A binder to this FCH domain-containing protein, a GMIP/FCHO2-like sequence from Euteleostomi, had to cover a long helical surface on which nonpolar side chains lay among charged and polar ones. The chemical problem was to bury the former without stripping the latter of water and leaving them unpaired.

Target sequence: MVSTEYRGAAIEESYSKSMSKLAKTASNCSALGTFAPMWDVFRVSADKLALCHMELMRKMNDLIRDITKYGEEQLKTHRKTKEEMGATVEAVQALQAQAGHLHKSKEGHQAKCVELERLKKEGAPHKELEKAELKSKKAAESFALCIEKYNRVGAEFEQKLSESAQVRLPVSP

The starting design, a 65-residue minibinder: SEEEEEEEEDEEIFERTAKLMAELAKLFIKGGMDPDIYKTALKWVSNRREVNRDLRFLRALRKEQ

Predicted starting complex, target first:
Amino acid sequence: MVSTEYRGAAIEESYSKSMSKLAKTASNCSALGTFAPMWDVFRVSADKLALCHMELMRKMNDLIRDITKYGEEQLKTHRKTKEEMGATVEAVQALQAQAGHLHKSKEGHQAKCVELERLKKEGAPHKELEKAELKSKKAAESFALCIEKYNRVGAEFEQKLSESAQVRLPVSP
Amino acid sequence: SEEEEEEEEDEEIFERTAKLMAELAKLFIKGGMDPDIYKTALKWVSNRREVNRDLRFLRALRKEQ
Repeated sequence: MVSTEYRGAAIEESYSKSMSKLAKTASNCSALGTFAPMWDVFRVSADKLALCHMELMRKMNDLIRDITKYGEEQLKTHRKTKEEMGATVEAVQALQAQAGHLHKSKEGHQAKCVELERLKKEGAPHKELEKAELKSKKAAESFALCIEKYNRVGAEFEQKLSESAQVRLPVSP
Repeated sequence: SEEEEEEEEDEEIFERTAKLMAELAKLFIKGGMDPDIYKTALKWVSNRREVNRDLRFLRALRKEQ
């Protein structure tokens, strides 16, 4: 059963409050001067992704928190941006959904591998091992296909994001 | 070799990551960044290495069977 905490209601409320505070205290793009070093740290950390995956993920989470704090002053243009970025919003939703499918397919494959190893340790009959191996192989094939779709949906997301970055937004005099 | 292919993939992931972060910065500066878009982009980037490693493993596994 999914708890209300994992539906993100509490997280969304906390995030909205943090965004409001940031919008009131942080300045616009010039406050990015405080965040510019954090973007540079993020780039360097991505460079080291191959060496320390967990360390990069921690730095990325810190960067998200810092940027969201300062992004709230930009919220007043979000509605107009959402209308102009409709295709990007759809791509976000598609990628989020596919990430869920990816997670489930990985868990499914892991479960079949765990069961196969259990049967091997218990000395299960050869026919039972063959059946478990087939299930593991099918789960592996499904997981691989899910990864390929995840990568395709992600590439579409990257393209839509890049296209949206080229759009010039009106600036109020 | 396999180590060279993995290093090339890692370099490719780094380059794609840097490009995506530059595009996100442009959107942030223009004031067009939805927090959900940004959060999703960072998750996509952080998943790249693990996902590519899993795919390589699965393809090697199929080849051996």

Structures and outcomes alike were computed, not measured, and real binding may differ.

The binder met the target with two helices and the loop between them. Each variant was made from, and compared with, the best design so far, called the parent.

The mutation W44Y replaced a tryptophan in the binder's second helix that lay against target L95, Y150, N151, G154 and E158, hydrogen bonding to E158. The predicted verdict was stabilizing for binding, and the variant became the parent. Tyrosine kept the hydrogen bond and exchanged contact with N151 for target F157 as the binder shifted position. The smaller ring may have let the helix seat better.

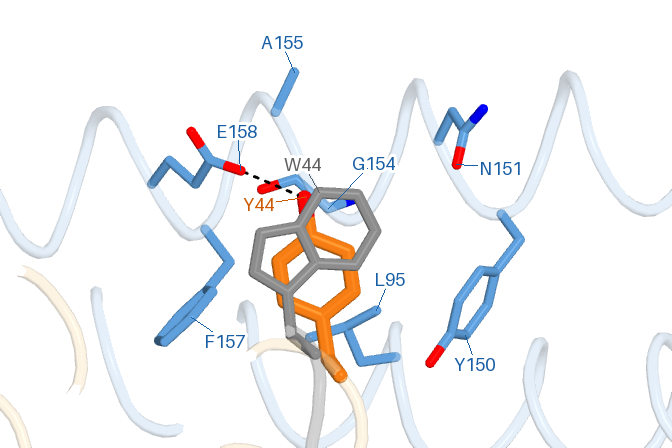
W44Y among target L95, Y150, F157 and E158, with the old side chain gray, the new one orange and target residues blue. The close-ups each come from a single predicted structure, whose polar contacts are dashed; the text counts only contacts that most of the models share.

R16K and D54W came together. In the first helix, binder R16 had formed a salt bridge with target E158; in the second, D54 had paired with target K106 and rested against F143. The mutations rendered the binder far less potent in prediction, and the parent stayed. No reliable binding arrangement emerged. A bulky indole in place of a paired carboxylate was a plausible cause, though neither mutation was isolated.

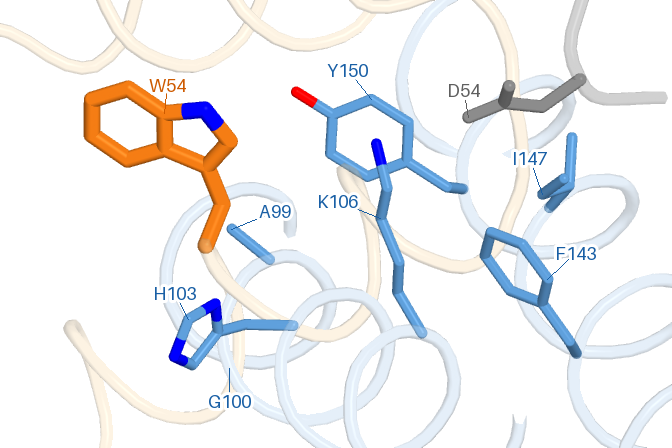
D54W overlaid on the parent's pose, near target H103, K106, F143 and I147.

G32I added a side chain to a loop glycine that had only grazed target M85. The variant gave a predicted gain in affinity and became the parent. Binder I32 and its neighbor M33 both settled against M85, while binder E23 gained a hydrogen bond to target S162. Either better cover for the methionine or a change in loop conformation could have helped.

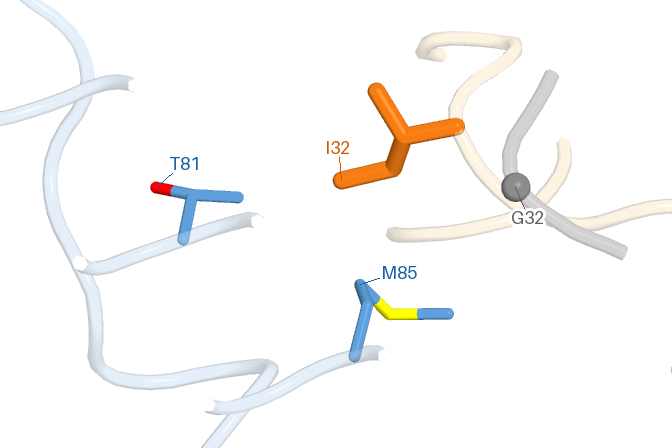
G32I beside target T81 and M85.

L58P altered a leucine late in the second helix that had covered target A140, F143 and A144. Its computed effect on binding was severely detrimental, and it was discarded. Proline touched target F143 and I147, but binder N47, R48 and E50 lost their polar links to target Y150, N151 and K106. Lacking a backbone amide hydrogen, proline probably distorted the helix, which would explain losses so far away.

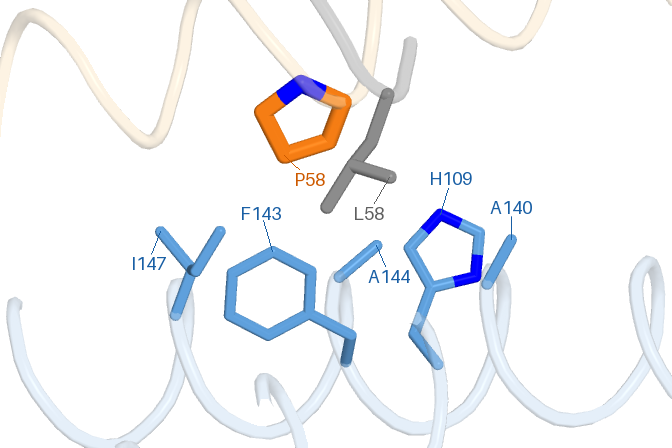
L58P near target A140, F143, A144 and I147.

D54L removed the binder carboxylate that paired with target K106 beside F143, this time with no accompanying mutation. The variant behaved in modelling as a badly compromised binder and was dropped. It could not be placed on the target with confidence. Leucine roughly resembles aspartate in shape but carries no charge, suggesting that the salt bridge mattered more than added nonpolar surface.

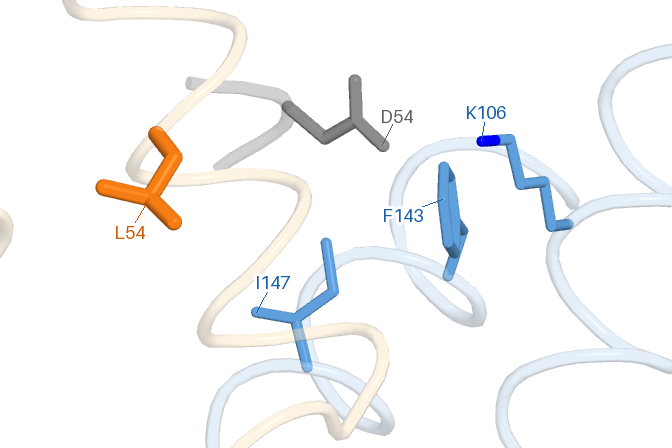
D54L overlaid on the parent's pose, near target K106, F143 and I147.

R16N put a short amide in place of the arginine paired with target E158. The variant seemed, by prediction, to bind about as strongly as the parent, which was retained. Binder N16 hydrogen bonded to E158, and binder L20 gained contact with target L161. Together these may have made up for the salt bridge.

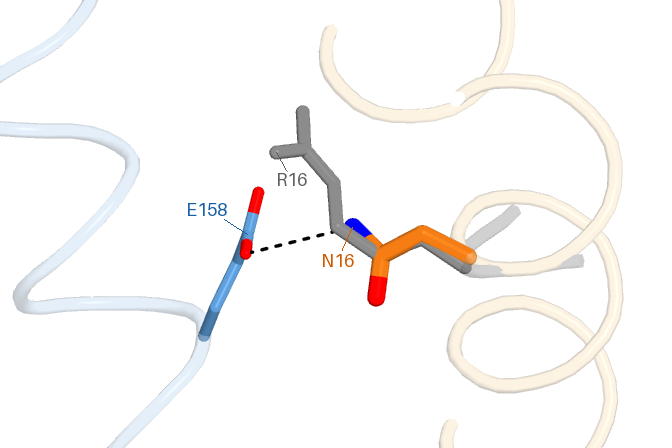
R16N beside target E158.

Y44T shortened the binder residue that spanned target L95, Y150, G154, F157 and E158. The computed verdict was strongly destabilizing for binding, so tyrosine stayed. Threonine reached only L95 and Y150, with a backbone hydrogen bond to the latter, and the first helix lost contacts with target S162 and A165. A short, beta-branched side chain probably filled the space poorly and suited the helix less well.

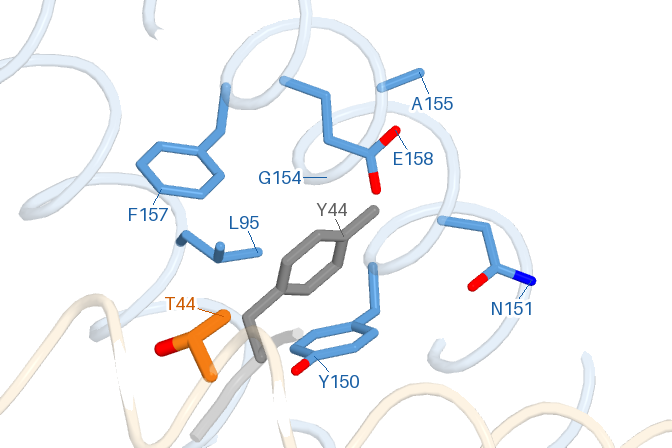
Y44T among target L95, Y150, G154, F157 and E158.

E23Q was combined with N47V. Binder E23, in the first helix, had touched target L161, S162 and A165 and hydrogen bonded to S162; N47, in the second, had hydrogen bonded to target Y150. The pair left predicted potency essentially unchanged and was not kept. Both hydrogen bonds disappeared, but Q23 retained its neighbors and V47 leaned on Y150. Nonpolar contact with the ring may have offset the losses.

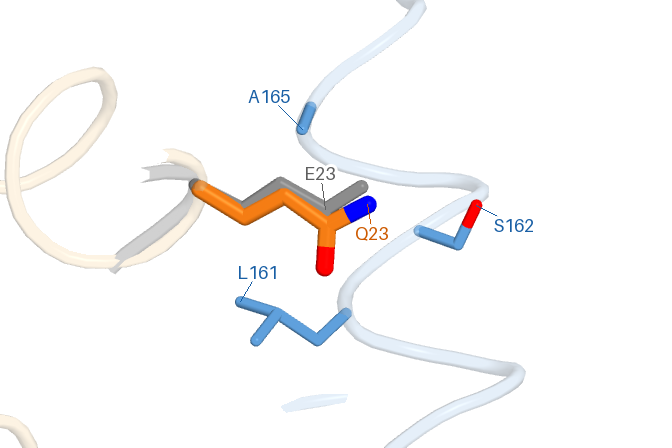
E23Q against target L161, S162 and A165.

I37E and Y44V changed both the isoleucine lying on target V89 and V92 and the tyrosine lying across L95, Y150, G154, F157 and E158. The result was a large predicted loss of affinity, and the parent stood. No dependable pose was found. A charge facing valines and another short, beta-branched residue at binder position 44 were both plausible liabilities, but their shares could not be separated.

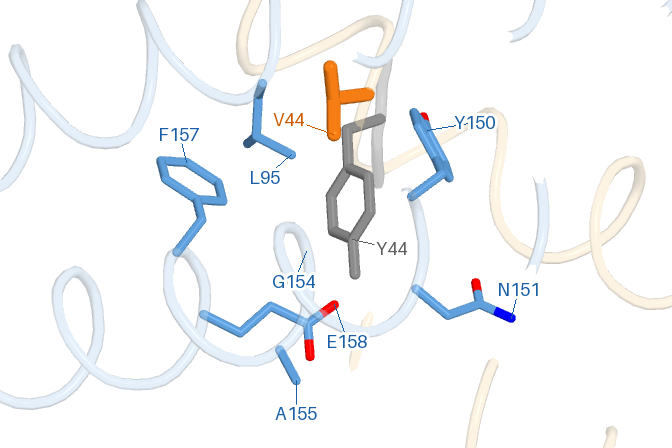
Y44V near target L95, Y150, F157 and E158.

N47L and R59Q replaced second-helix residues that had, respectively, hydrogen bonded to target Y150 and formed a salt bridge with target E148. Their joint effect on modelled binding was detrimental, and neither was carried forward. Each new side chain made only glancing contact with its former partner. Giving up polar interactions with little packing in return likely explained the decline, though neither mutation could be blamed alone.

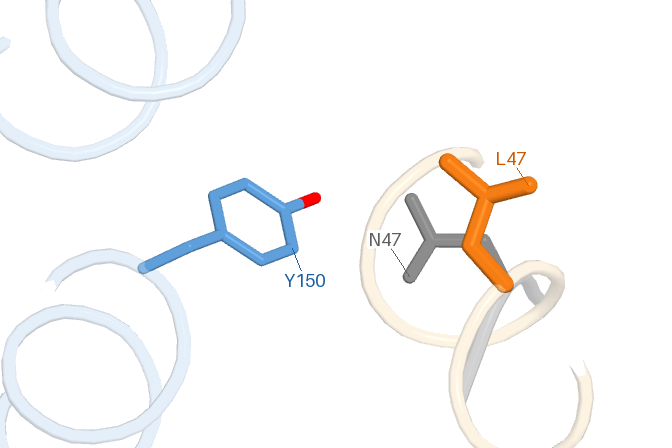
N47L beside target Y150.

E50Y exchanged a second-helix glutamate, which shared target K106 with binder D54, for an aromatic residue. The variant was predicted to behave as a weaker binder and was set aside. Tyrosine found no lasting partner, and the hydrogen bonds from binder N47 and R48 to target Y150 and N151 vanished as R48 paired with target E158. The ring may have unsettled this polar stretch, beyond simply removing a charge.

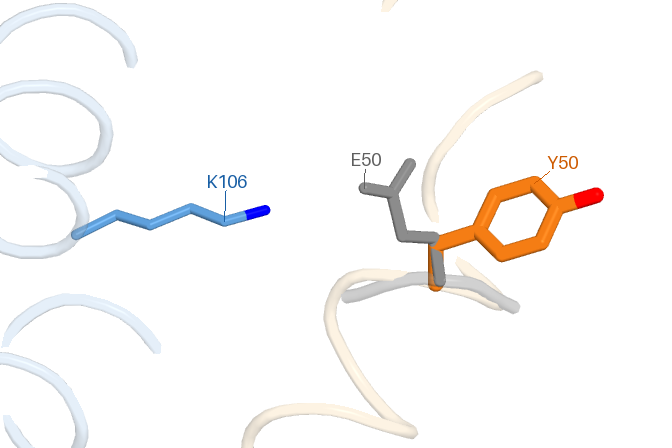
E50Y near target K106.

D36E lengthened an acidic residue early in the second helix that had no persistent contact with the target. The variant appeared to match the parent in computed binding strength and was not adopted. Glutamate likewise stayed unengaged, so the extra methylene presumably changed little at the interface.

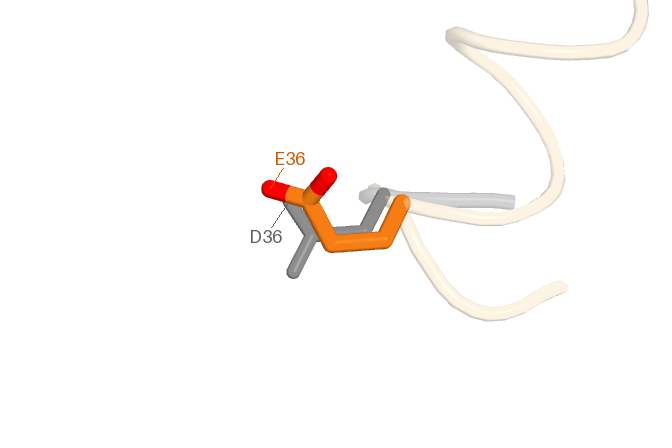
D36E, with no target residue near enough to be drawn.

R16Q revisited the binder arginine that lay against target E158 and paired with its charge. The predicted verdict was destabilizing for binding, and arginine remained. Glutamine held no stable contact, and binder N47 and R48 again lost their hydrogen bonds as R48 turned to E158. Since asparagine had kept a bond to E158 and been tolerated, engaging that residue may have mattered more than positive charge.

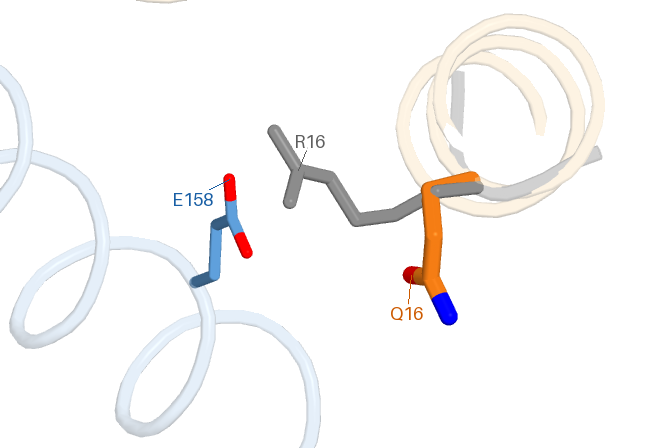
R16Q near target E158.

L20F and I37L altered nonpolar residues on both helices: binder L20 had touched target E158, and I37 had touched V89 and V92. They rendered the binder neither more nor less potent in prediction, leaving the parent in place. In a shifted pose, F20 reached target F157, E158 and L161, while L37 met V92, Q93 and Q96. Lost contacts with target S162 and S164 may have cancelled the added packing.

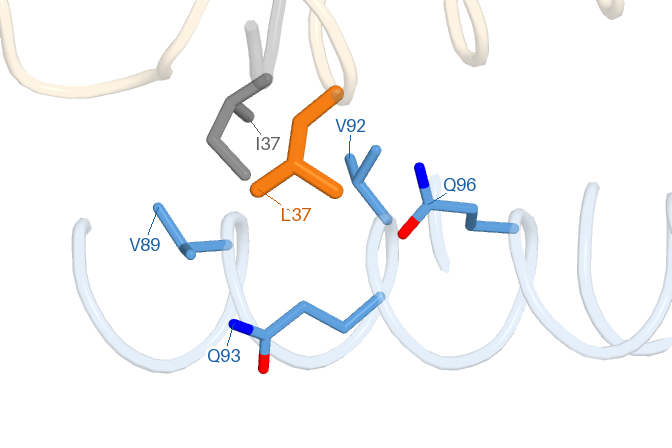
I37L among target V89, V92, Q93 and Q96.

Y44E introduced a carboxylate where the binder's ring had contacted target L95, Y150, G154, F157 and E158. Predicted affinity came out about level, and the parent was kept. Glutamate touched L95 and hydrogen bonded to Y150 through both side chain and backbone, while binder A41, V45 and R48 gained contacts with target V92, F157 and E158. These may have compensated for the ring and for the lost hydrogen bonds of binder N47 and R48. Aromaticity was apparently not essential.

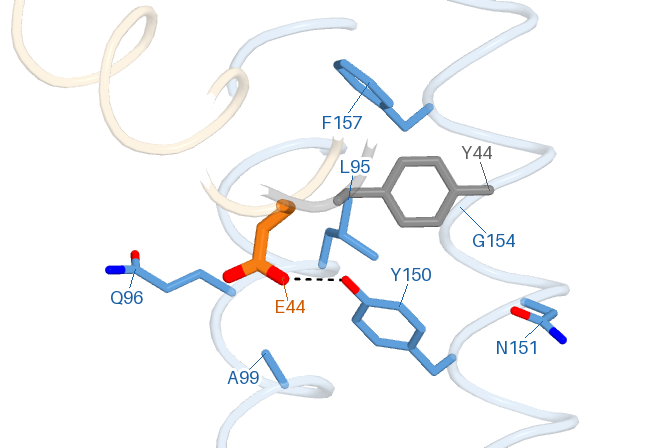
Y44E among target L95, Q96, Y150 and F157.

T40I and A41S changed adjacent second-helix residues, the threonine resting on target V92 and Q96 and the alanine on F157. Their effect on predicted binding was favorable, and this variant became the parent. The new residues touched the same partners, so the contacts did not explain the gain. Isoleucine might have buried V92 more fully, but neither mutation was tested alone.

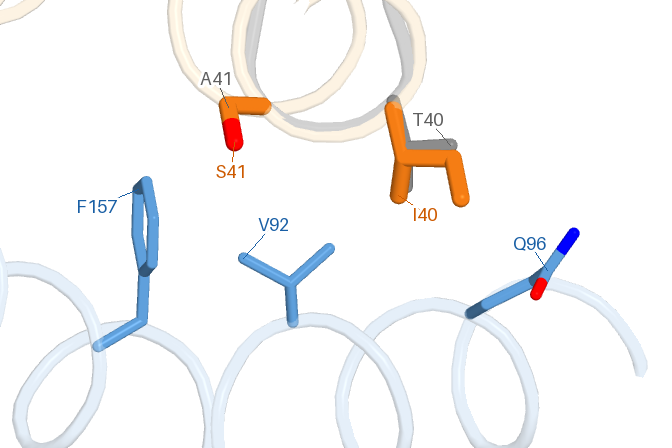
T40I and A41S against target V92, Q96 and F157.

I32S and E50Q replaced the loop isoleucine lying on target T81 and M85 and the glutamate paired with target K106. The variant behaved in modelling as the parent's equivalent and was not taken up. Serine only brushed M85 and glutamine had no regular partner; binder L27 gained target L161, while binder V51 lost target I147. Unless the mutations offset each other, neither loop bulk nor this salt bridge was indispensable.

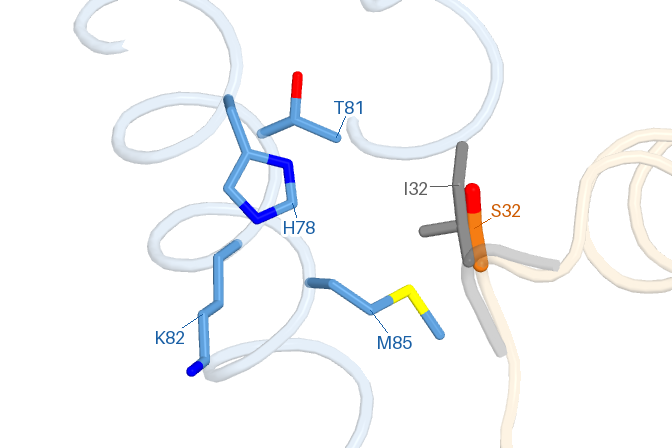
I32S near target H78, T81, K82 and M85.

Q65E placed an acidic side chain at the binder's C-terminus, where glutamine had touched target K137. The variant seemed to bind about as strongly as the parent in prediction, and glutamine was retained. Glutamate formed a salt bridge with K137 but also approached target E141, whose repulsion may have erased the benefit.

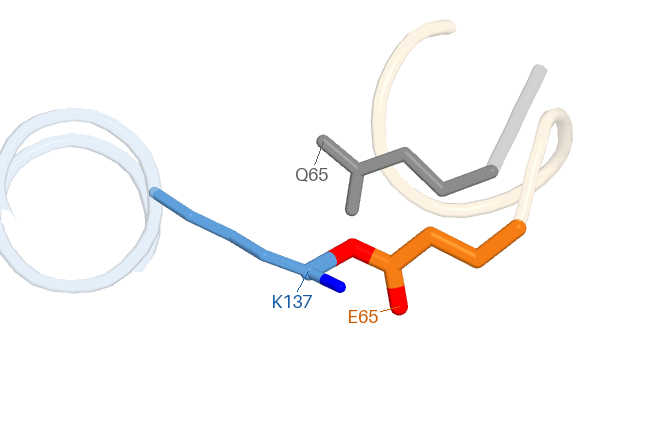
Q65E beside target K137.

The best design carried W44Y, G32I, T40I and A41S. It was predicted to bind far better than the start, with a confidently modelled interface.

Its sequence: SEEEEEEEEDEEIFERTAKLMAELAKLFIKGIMDPDIYKISLKYVSNRREVNRDLRFLRALRKEQ

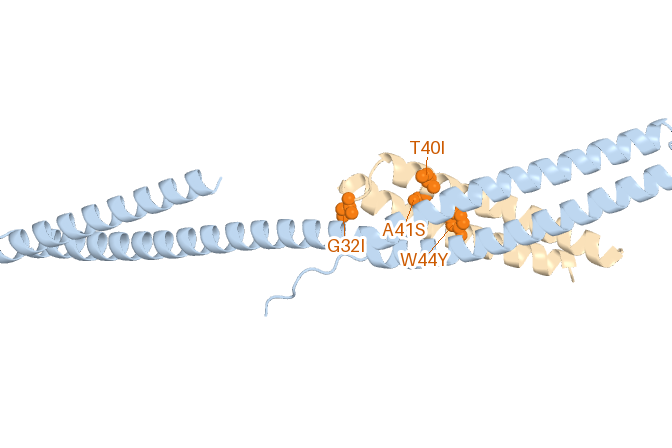
The final complex, with the target pale blue, the binder pale orange and side chains that differ from the start as orange spheres.

The predictions favored an unbroken second helix carrying most of the interface. Binder position 54 called for aspartate beside target K106, and position 58 for leucine over target A140, F143 and A144. At position 44, tyrosine outperformed tryptophan and glutamate roughly matched tyrosine, suggesting a need for enough reach to touch target L95 and make a side-chain hydrogen bond. Binder I40 and S41 were favored as a pair against target V92, Q96 and F157, and isoleucine was preferred to glycine in the loop by target M85.

Among the binder's other polar positions, 16 did best with a residue that engaged target E158, either arginine or asparagine, while 23, 36, 47, 50 and 65 each tolerated some change. The predictions argued against proline at 58, nonpolar residues at 54, short beta-branched residues at 44, tyrosine at 50, glutamine at 16, and N47L combined with R59Q. Added contacts alone were no guarantee of higher predicted affinity, particularly when they came with losses elsewhere or a like charge nearby.